# Binder substitutions against a phage gp6-like head-tail connector protein

Target, phage gp6-like head-tail connector protein: MIVPLADLKVHLRVDHDAEDWLITNIGLAAELRVRNWIGRPIYAAAEDLPPATDPRYNRYQMVADEAIIVAIMQLADRMYQQRSGEGDSQGDAVPPRTVRDLLSGYRVFFPAPEAGEGW

Starting minibinder: SEEERARNIAEFARRLESKSREHKRELLQAFEEFVAYIRERERNGLFSGEEREFYRNVKIDQKLMIGALRRSLAQ

Here is the predicted structure of the unmutated complex.
């Protein structure tokens, strides 16, 4: 996970372990939605980046910075909370406007998956 | 365990009663996309041995949550 469970729990203001399974599942799903929106694989640290010889390699792969981490946390919060449906009219997995604004400079359109990485 | 998983899914299903239909659709889409992602990586052999076990369990949980979401949205 890019954002560790403990950090997600702090952001969500959860101080117990009973929902660790749910928060983990939500965090992973939020991470993927960010990856799908920007069109590039995201890793927690530089040492996690696959080398060019790895089938997972993508020329647009990146290490998560603060904007990516905040986007993941905001999506996870929206998915975890009971009420947040103001942007719900779209229905095509489009992130909320605040998340889209954070990610606008990160997007890659028409990625080239020559190393086998593609969506 | 299977008993813990069943309890967790039942709790998730109860919480869906207070979510808007639009929020449920967003969750459904997010989990469906993630399950498809796992299947594609399994198909292409992109998981390590430890990753395979971890993501196999995540896939099971998310498929059960998808089921609960679909049942809730059908009402």
């Amino acid at each position: 996970m890019i954002v560790p469970l403990a950090d997600l729990k702090v952001h969500l203001r959860v101080d117990h372990d009973a929902e660790d399974w749910l928060i983990t599942n939500i965090g992973l799903a939020a991470e993927l939605r960010v990856r799908n929106w920007i069109g590039r694989p995201i890793y927690a640290a530089a040492e996690d980046l696959p080398p060019a010889t790895d089938p997972r390699y993508n020329r647009y792969q990146m290490v998560a910075d603060e904007a990516i981490i905040v986007a993941i946390m905001q999506l996870a919060d929206r998915m975890y909370q009971q009420r947040s449906g103001e942007g719900d009219s779209q229905g095509d997995a489009v992130p909320p406007r605040t998340v889209r604004d954070l990610l606008s400079g990160y997007r890659v359109f028409f990625p080239a998956p020559e190393a086998g990485e593609g969506w | 365990s299977e008993e813990e998983r069943a309890r967790n899914i039942a709790e998730f299903a109860r919480r869906l009663e207070s979510k808007s239909r639009e929020h449920k659709r967003e969750l459904l889409q997010a989990f469906e996309e993630f399950v498809a992602y796992i299947r594609e990586r399994e198909r292409n052999g992109l998981f390590s041995g430890e990753e395979r076990e971890f993501y196999r369990n995540v896939k099971i949980d998310q498929k059960l949550m998808i089921g609960a979401l679909r049942r809730s949205l059908a009402q």

All structures and outcomes here are computed predictions, not laboratory measurements.

## Trial 1: p.His23Asn, p.Ala30Phe, p.Leu46Ile

Problem: How do these binder substitutions compare with the starting design, the first incumbent?

Solution: The variant ranks far lower and is dropped. Binder position 23 loses its hydrogen bonds to the backbone of target Gln81 and Gln82, while Ile46 still meets target Arg56. The bulky binder Phe30 spreads from target Ile26 to Met79, possibly causing the accompanying shift in pose, but no substitution is isolated.

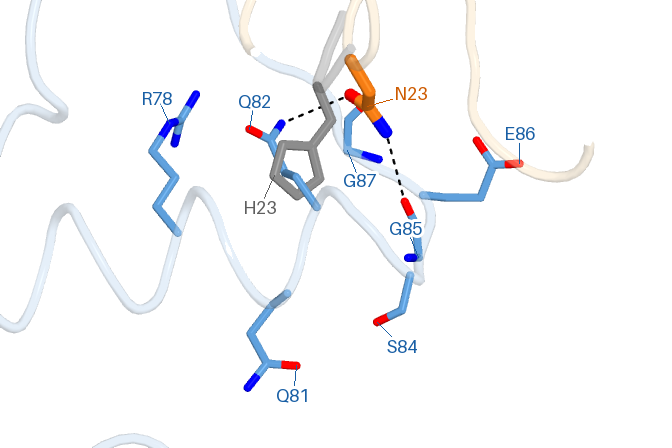
p.His23Asn (old side chain gray, new orange) with target Gln81, Gln82, Glu86 and Gly87 (blue). Each close-up shows one of several predicted models, with close polar atoms joined by dashes; the text counts only contacts that most of the models share.

## Trial 2: p.Ser18Arg, p.Phe34Leu, p.Arg41Asn

Problem: What follows from these substitutions in helices 1 and 2?

Solution: Predicted to bind better, this design becomes the incumbent. Binder Arg18 packs against target Gln82, where serine hydrogen-bonded. Binder Leu34 keeps target Leu28 and Leu32 and adds Ala29. Asn41 removes a positive binder charge near target Arg56. Closer fit and reduced repulsion may both contribute, but the credit cannot be divided.

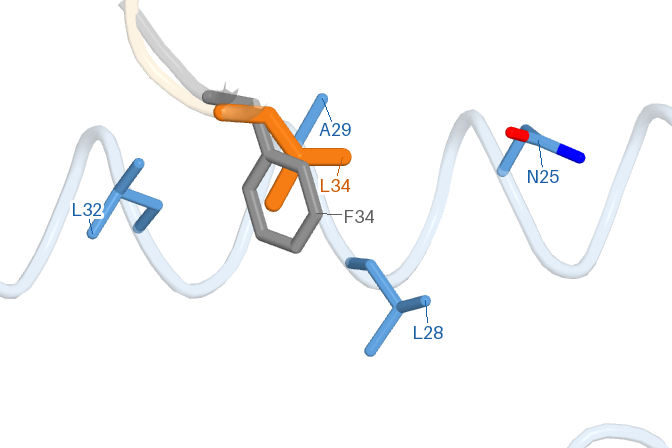
p.Phe34Leu with target Leu28, Ala29 and Leu32.

## Trial 3: p.Ala30Gln, p.Glu33Arg, p.Met65Glu

Problem: How do these polar replacements in helices 2 and 3 fare?

Solution: They rank far lower and are discarded. No reliable binding arrangement emerges. In the incumbent, binder Ala30 touches target Met79, Glu33 pairs with target Arg33, and Met65 rests on target Trp21 and Asn25. Charge reversal and lost hydrophobic packing are plausible causes.

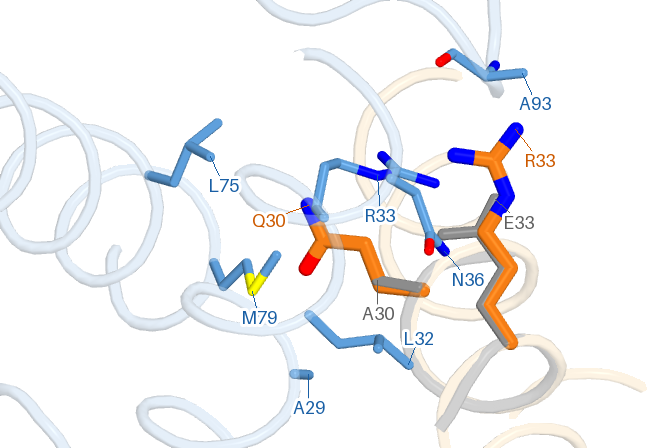
p.Glu33Arg and p.Ala30Gln laid onto the earlier design's pose, with target Arg33 and Met79.

## Trial 4: p.Glu22Ser

Problem: Does removing this helix 2 charge matter?

Solution: The substitution is predicted to be harmless, and the incumbent stays. Binder Glu22 has no stable partner, and serine merely grazes target Asp88, Ser89 and Asp92, so little seems at stake.

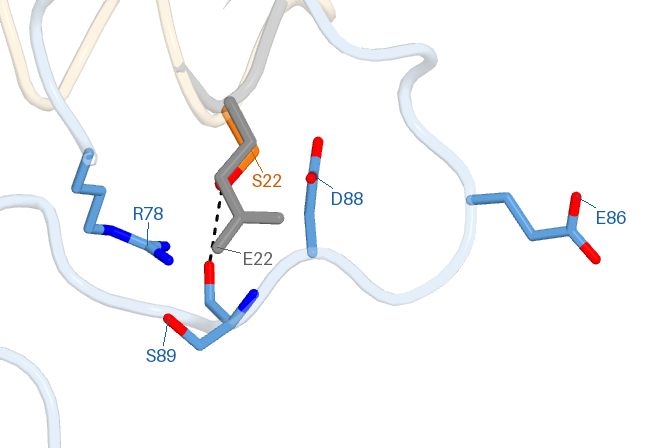
p.Glu22Ser with target Asp88 and Ser89.

## Trial 5: p.Leu34Met

Problem: What does a more flexible side chain do here in helix 2?

Solution: The rank barely moves, so leucine stays. Binder Met34 loses target Ala29 but still covers Leu28 and Leu32, suggesting that either hydrophobic side chain suits this patch.

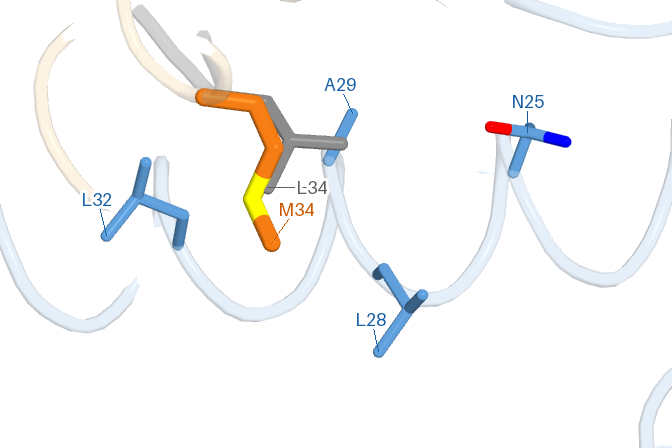
p.Leu34Met with target Leu28, Ala29 and Leu32.

## Trial 6: p.Phe31Val, p.Glu33Leu, p.Met65Leu

Problem: How do these aliphatic replacements in helices 2 and 3 compare?

Solution: The variant is predicted to bind far worse and is set aside. Binder position 31 loses target Ile26 and Ala29, and Leu33 trades the salt bridge to target Arg33 for packing against Leu32. Binder Leu65 retains target Trp21 and Asn25, though the pose moves. Either loss could be responsible.

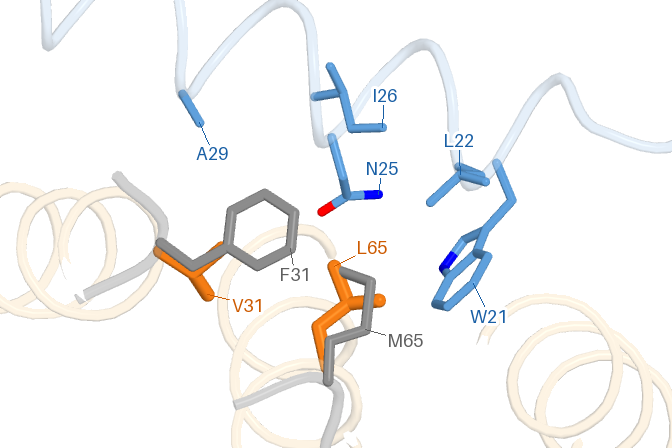
p.Met65Leu and p.Phe31Val with target Trp21, Asn25, Ile26 and Ala29.

## Trial 7: p.Arg15Glu

Problem: What does reversing this helix 1 charge do?

Solution: Predicted binding is about the same, and arginine is retained. Binder Arg15 forms a salt bridge with target Glu19, packs against Leu22 and hydrogen-bonds to the Tyr80 backbone. Glutamate instead hydrogen-bonds to target Gln82. The contacts do not explain why this exchange costs so little.

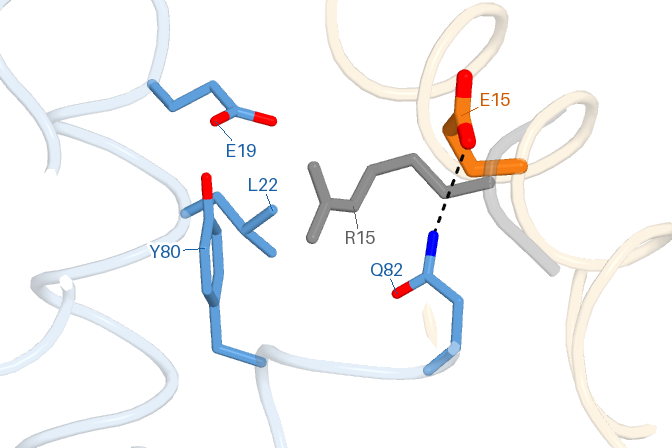
p.Arg15Glu with target Glu19, Leu22, Tyr80 and Gln82.

## Trial 8: p.Gln62Asp

Problem: How does a shorter, acidic residue fare in helix 3?

Solution: It ranks level with the incumbent, which stays. Binder Gln62 hydrogen-bonds to target Asn25, which aspartate hardly reaches. That bond appears dispensable, perhaps offset by binder Phe31 now meeting target Asn25 and binder Tyr55 meeting target Leu28.

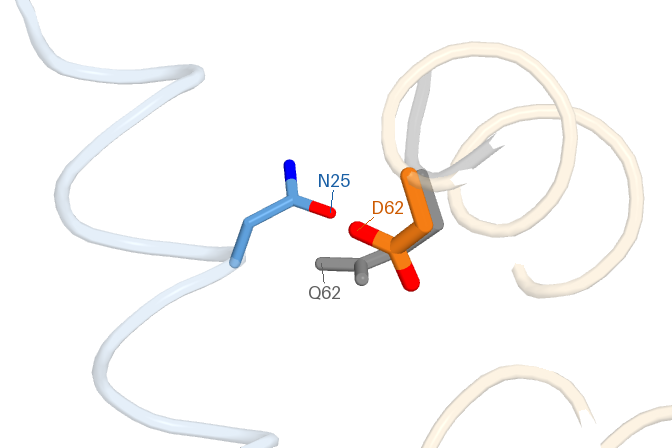
p.Gln62Asp with target Asn25.

## Trial 9: p.Asp61Gln

Problem: What about a longer, neutral residue in helix 3?

Solution: The substitution is predicted to be harmless but is not adopted. Binder Asp61 only brushes target Trp21 and Asn25, whereas glutamine packs against Trp21. Binder Phe12 loses that same tryptophan, so the changes may cancel.

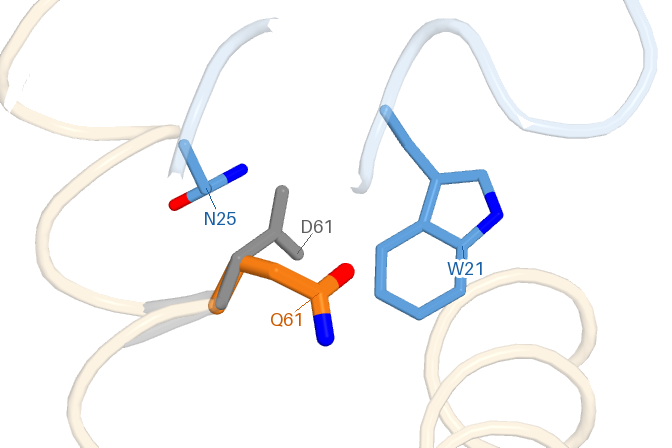
p.Asp61Gln with target Trp21 and Asn25.

## Trial 10: p.Phe31Leu

Problem: What happens when leucine replaces this helix 2 ring?

Solution: This substitution alone is predicted to be very harmful, and phenylalanine stays. Binder Phe31 lies against target Ile26 and Ala29, while leucine scarcely reaches Ala29. Valine also loses this patch in trial 6, suggesting that filling it takes the ring's size and reach.

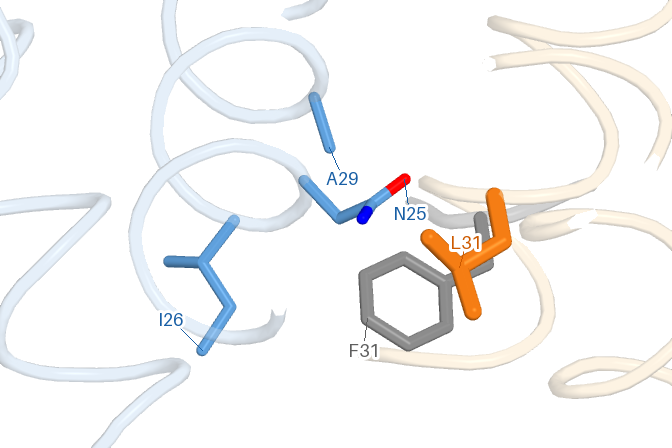
p.Phe31Leu with target Asn25, Ile26 and Ala29.

## Trial 11: p.Glu26Ala, p.Tyr55Ile, p.Gln62Met

Problem: How do these nonpolar replacements in helices 2 and 3 fare?

Solution: The variant ranks far lower and is dropped. Its placement is too uncertain to assign contacts. In the incumbent, binder Glu26 pairs with target Arg78, Tyr55 skims target Leu28, and Gln62 hydrogen-bonds to target Asn25. Since trial 8 tolerates losing that hydrogen bond, suspicion falls on the missing Arg78 partner, though it is not tested alone.

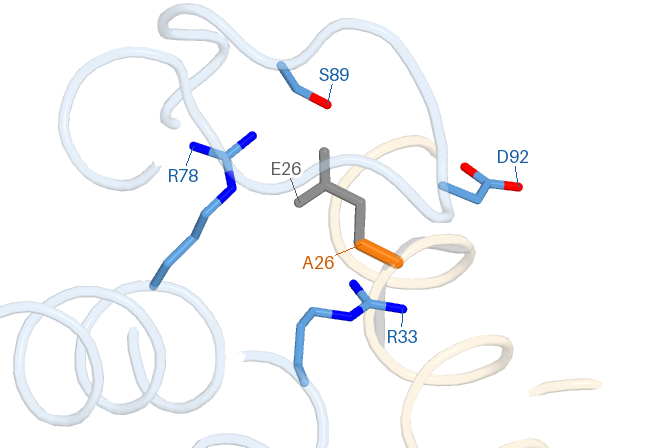
p.Glu26Ala laid onto the earlier design's pose, with target Arg78, Ser89 and Asp92.

## Trial 12: p.Lys19Gln, p.His23Asn, p.Met65Gln

Problem: What do amides do in the first loop and helices 2 and 3?

Solution: Together they are predicted to bind far more weakly, so the incumbent stays. The variant finds no dependable pose. Binder Lys19 and His23 normally hydrogen-bond to the target backbone, at Met79 and Gln81 and at Gly85 respectively, while Met65 covers target Trp21. Disturbing any of these could explain the drop.

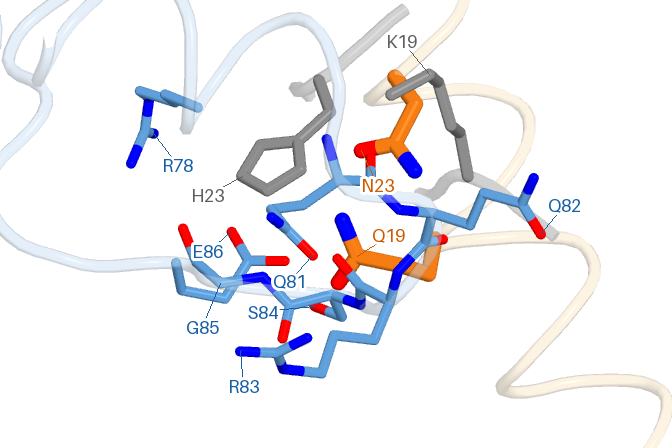
p.His23Asn and p.Lys19Gln laid onto the earlier design's pose, with target Gln81, Ser84 and Gly85.

## Trial 13: p.Gln29Ser

Problem: What does a smaller polar residue do here in helix 2?

Solution: The design ranks higher and becomes the incumbent. Binder Gln29 packs against target Asp92 and Ala93. Serine keeps Asp92 and hydrogen-bonds to target Arg33, while binder His23 gains a hydrogen bond to target Arg78. The short hydroxyl side chain probably fits this charged surface better.

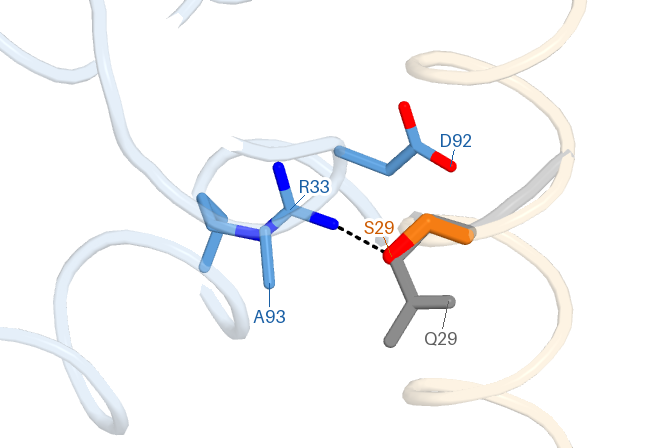
p.Gln29Ser with target Arg33, Asp92 and Ala93.

## Trial 14: p.Glu22Ser

Problem: How does this helix 2 substitution fare in the new incumbent?

Solution: Again the rank is essentially unchanged, and glutamate stays. Binder Glu22 now forms a salt bridge with target Arg78 and hydrogen-bonds to the Ser89 backbone, whereas serine only grazes Glu86 and Gly87. Binder Glu26 also pairs with target Arg78, perhaps making Glu22 redundant.

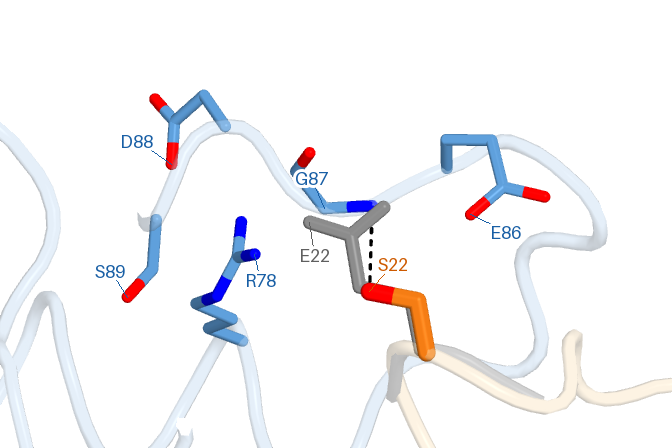
p.Glu22Ser with target Arg78, Glu86, Gly87 and Ser89.

## Trial 15: p.Glu26Gln

Problem: What happens when this helix 2 acid becomes an amide?

Solution: Predicted binding holds steady, leaving the incumbent in place. Binder Glu26 forms a salt bridge with target Arg78 and a hydrogen bond with Ser89. Glutamine hydrogen-bonds to target Arg78 and packs against Asp92. A polar partner seems sufficient, at least with binder Glu22 nearby.

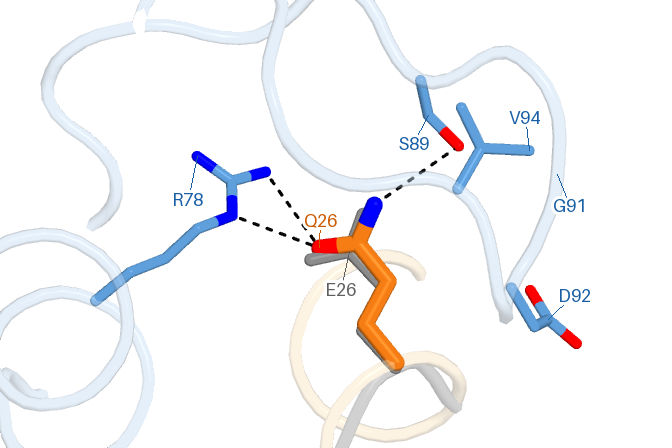
p.Glu26Gln with target Arg78, Ser89 and Asp92.

## Trial 16: p.Val58Thr

Problem: What does swapping a methyl for a hydroxyl do in helix 3?

Solution: The substitution is predicted to be harmless, and valine remains. Binder Val58 packs against target Leu28, while threonine only brushes Leu28 and Asn25. Binder Leu34 and Phe54 also cover target Leu28, which may cushion the loss.

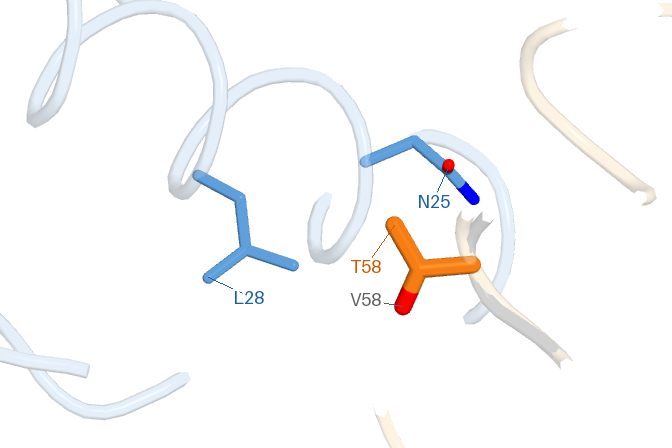
p.Val58Thr with target Asn25 and Leu28.

## What the target wants from a binder

The best design, from trial 13, carries p.Ser18Arg, p.Gln29Ser, p.Phe34Leu and p.Arg41Asn. It ranks far higher than the start and has a confidently predicted interface.

Final sequence: SEEERARNIAEFARRLERKSREHKRELLSAFEELVAYIRENERNGLFSGEEREFYRNVKIDQKLMIGALRRSLAQ

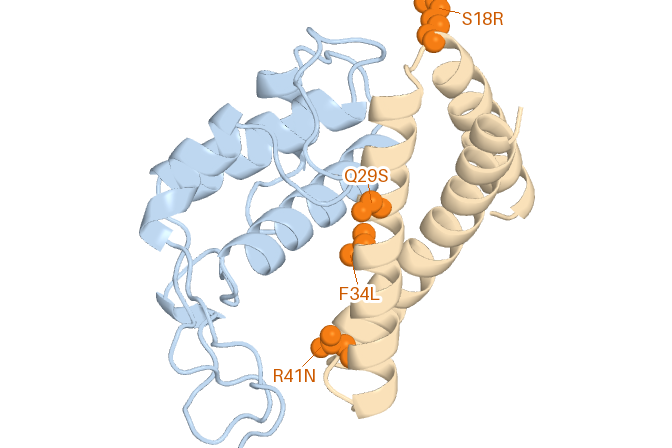
The final complex, target pale blue and binder pale orange, with side chains that differ from the start as orange spheres.

The predictions favor hydrophobic coverage of the target's helical face. The clearest requirement is binder Phe31 against target Ile26 and Ala29. Leucine or methionine suits binder position 34, against target Leu28 and Leu32. Binder Phe12 and Met65 cover target Trp21, although neither is tested alone.

On the polar side, the predictions favor a small serine at binder position 29, beside target Arg33, and glutamate or glutamine at binder position 26, facing target Arg78. Binder positions 15, 22, 58, 61 and 62 tolerate the single substitutions tried.

Above all, the predictions argue against shrinking binder Phe31. More tentatively, since the evidence comes from combined substitutions, they argue against enlarging binder Ala30, replacing Lys19, His23 or Glu33, making position 65 polar, or placing a positive charge near target Arg56.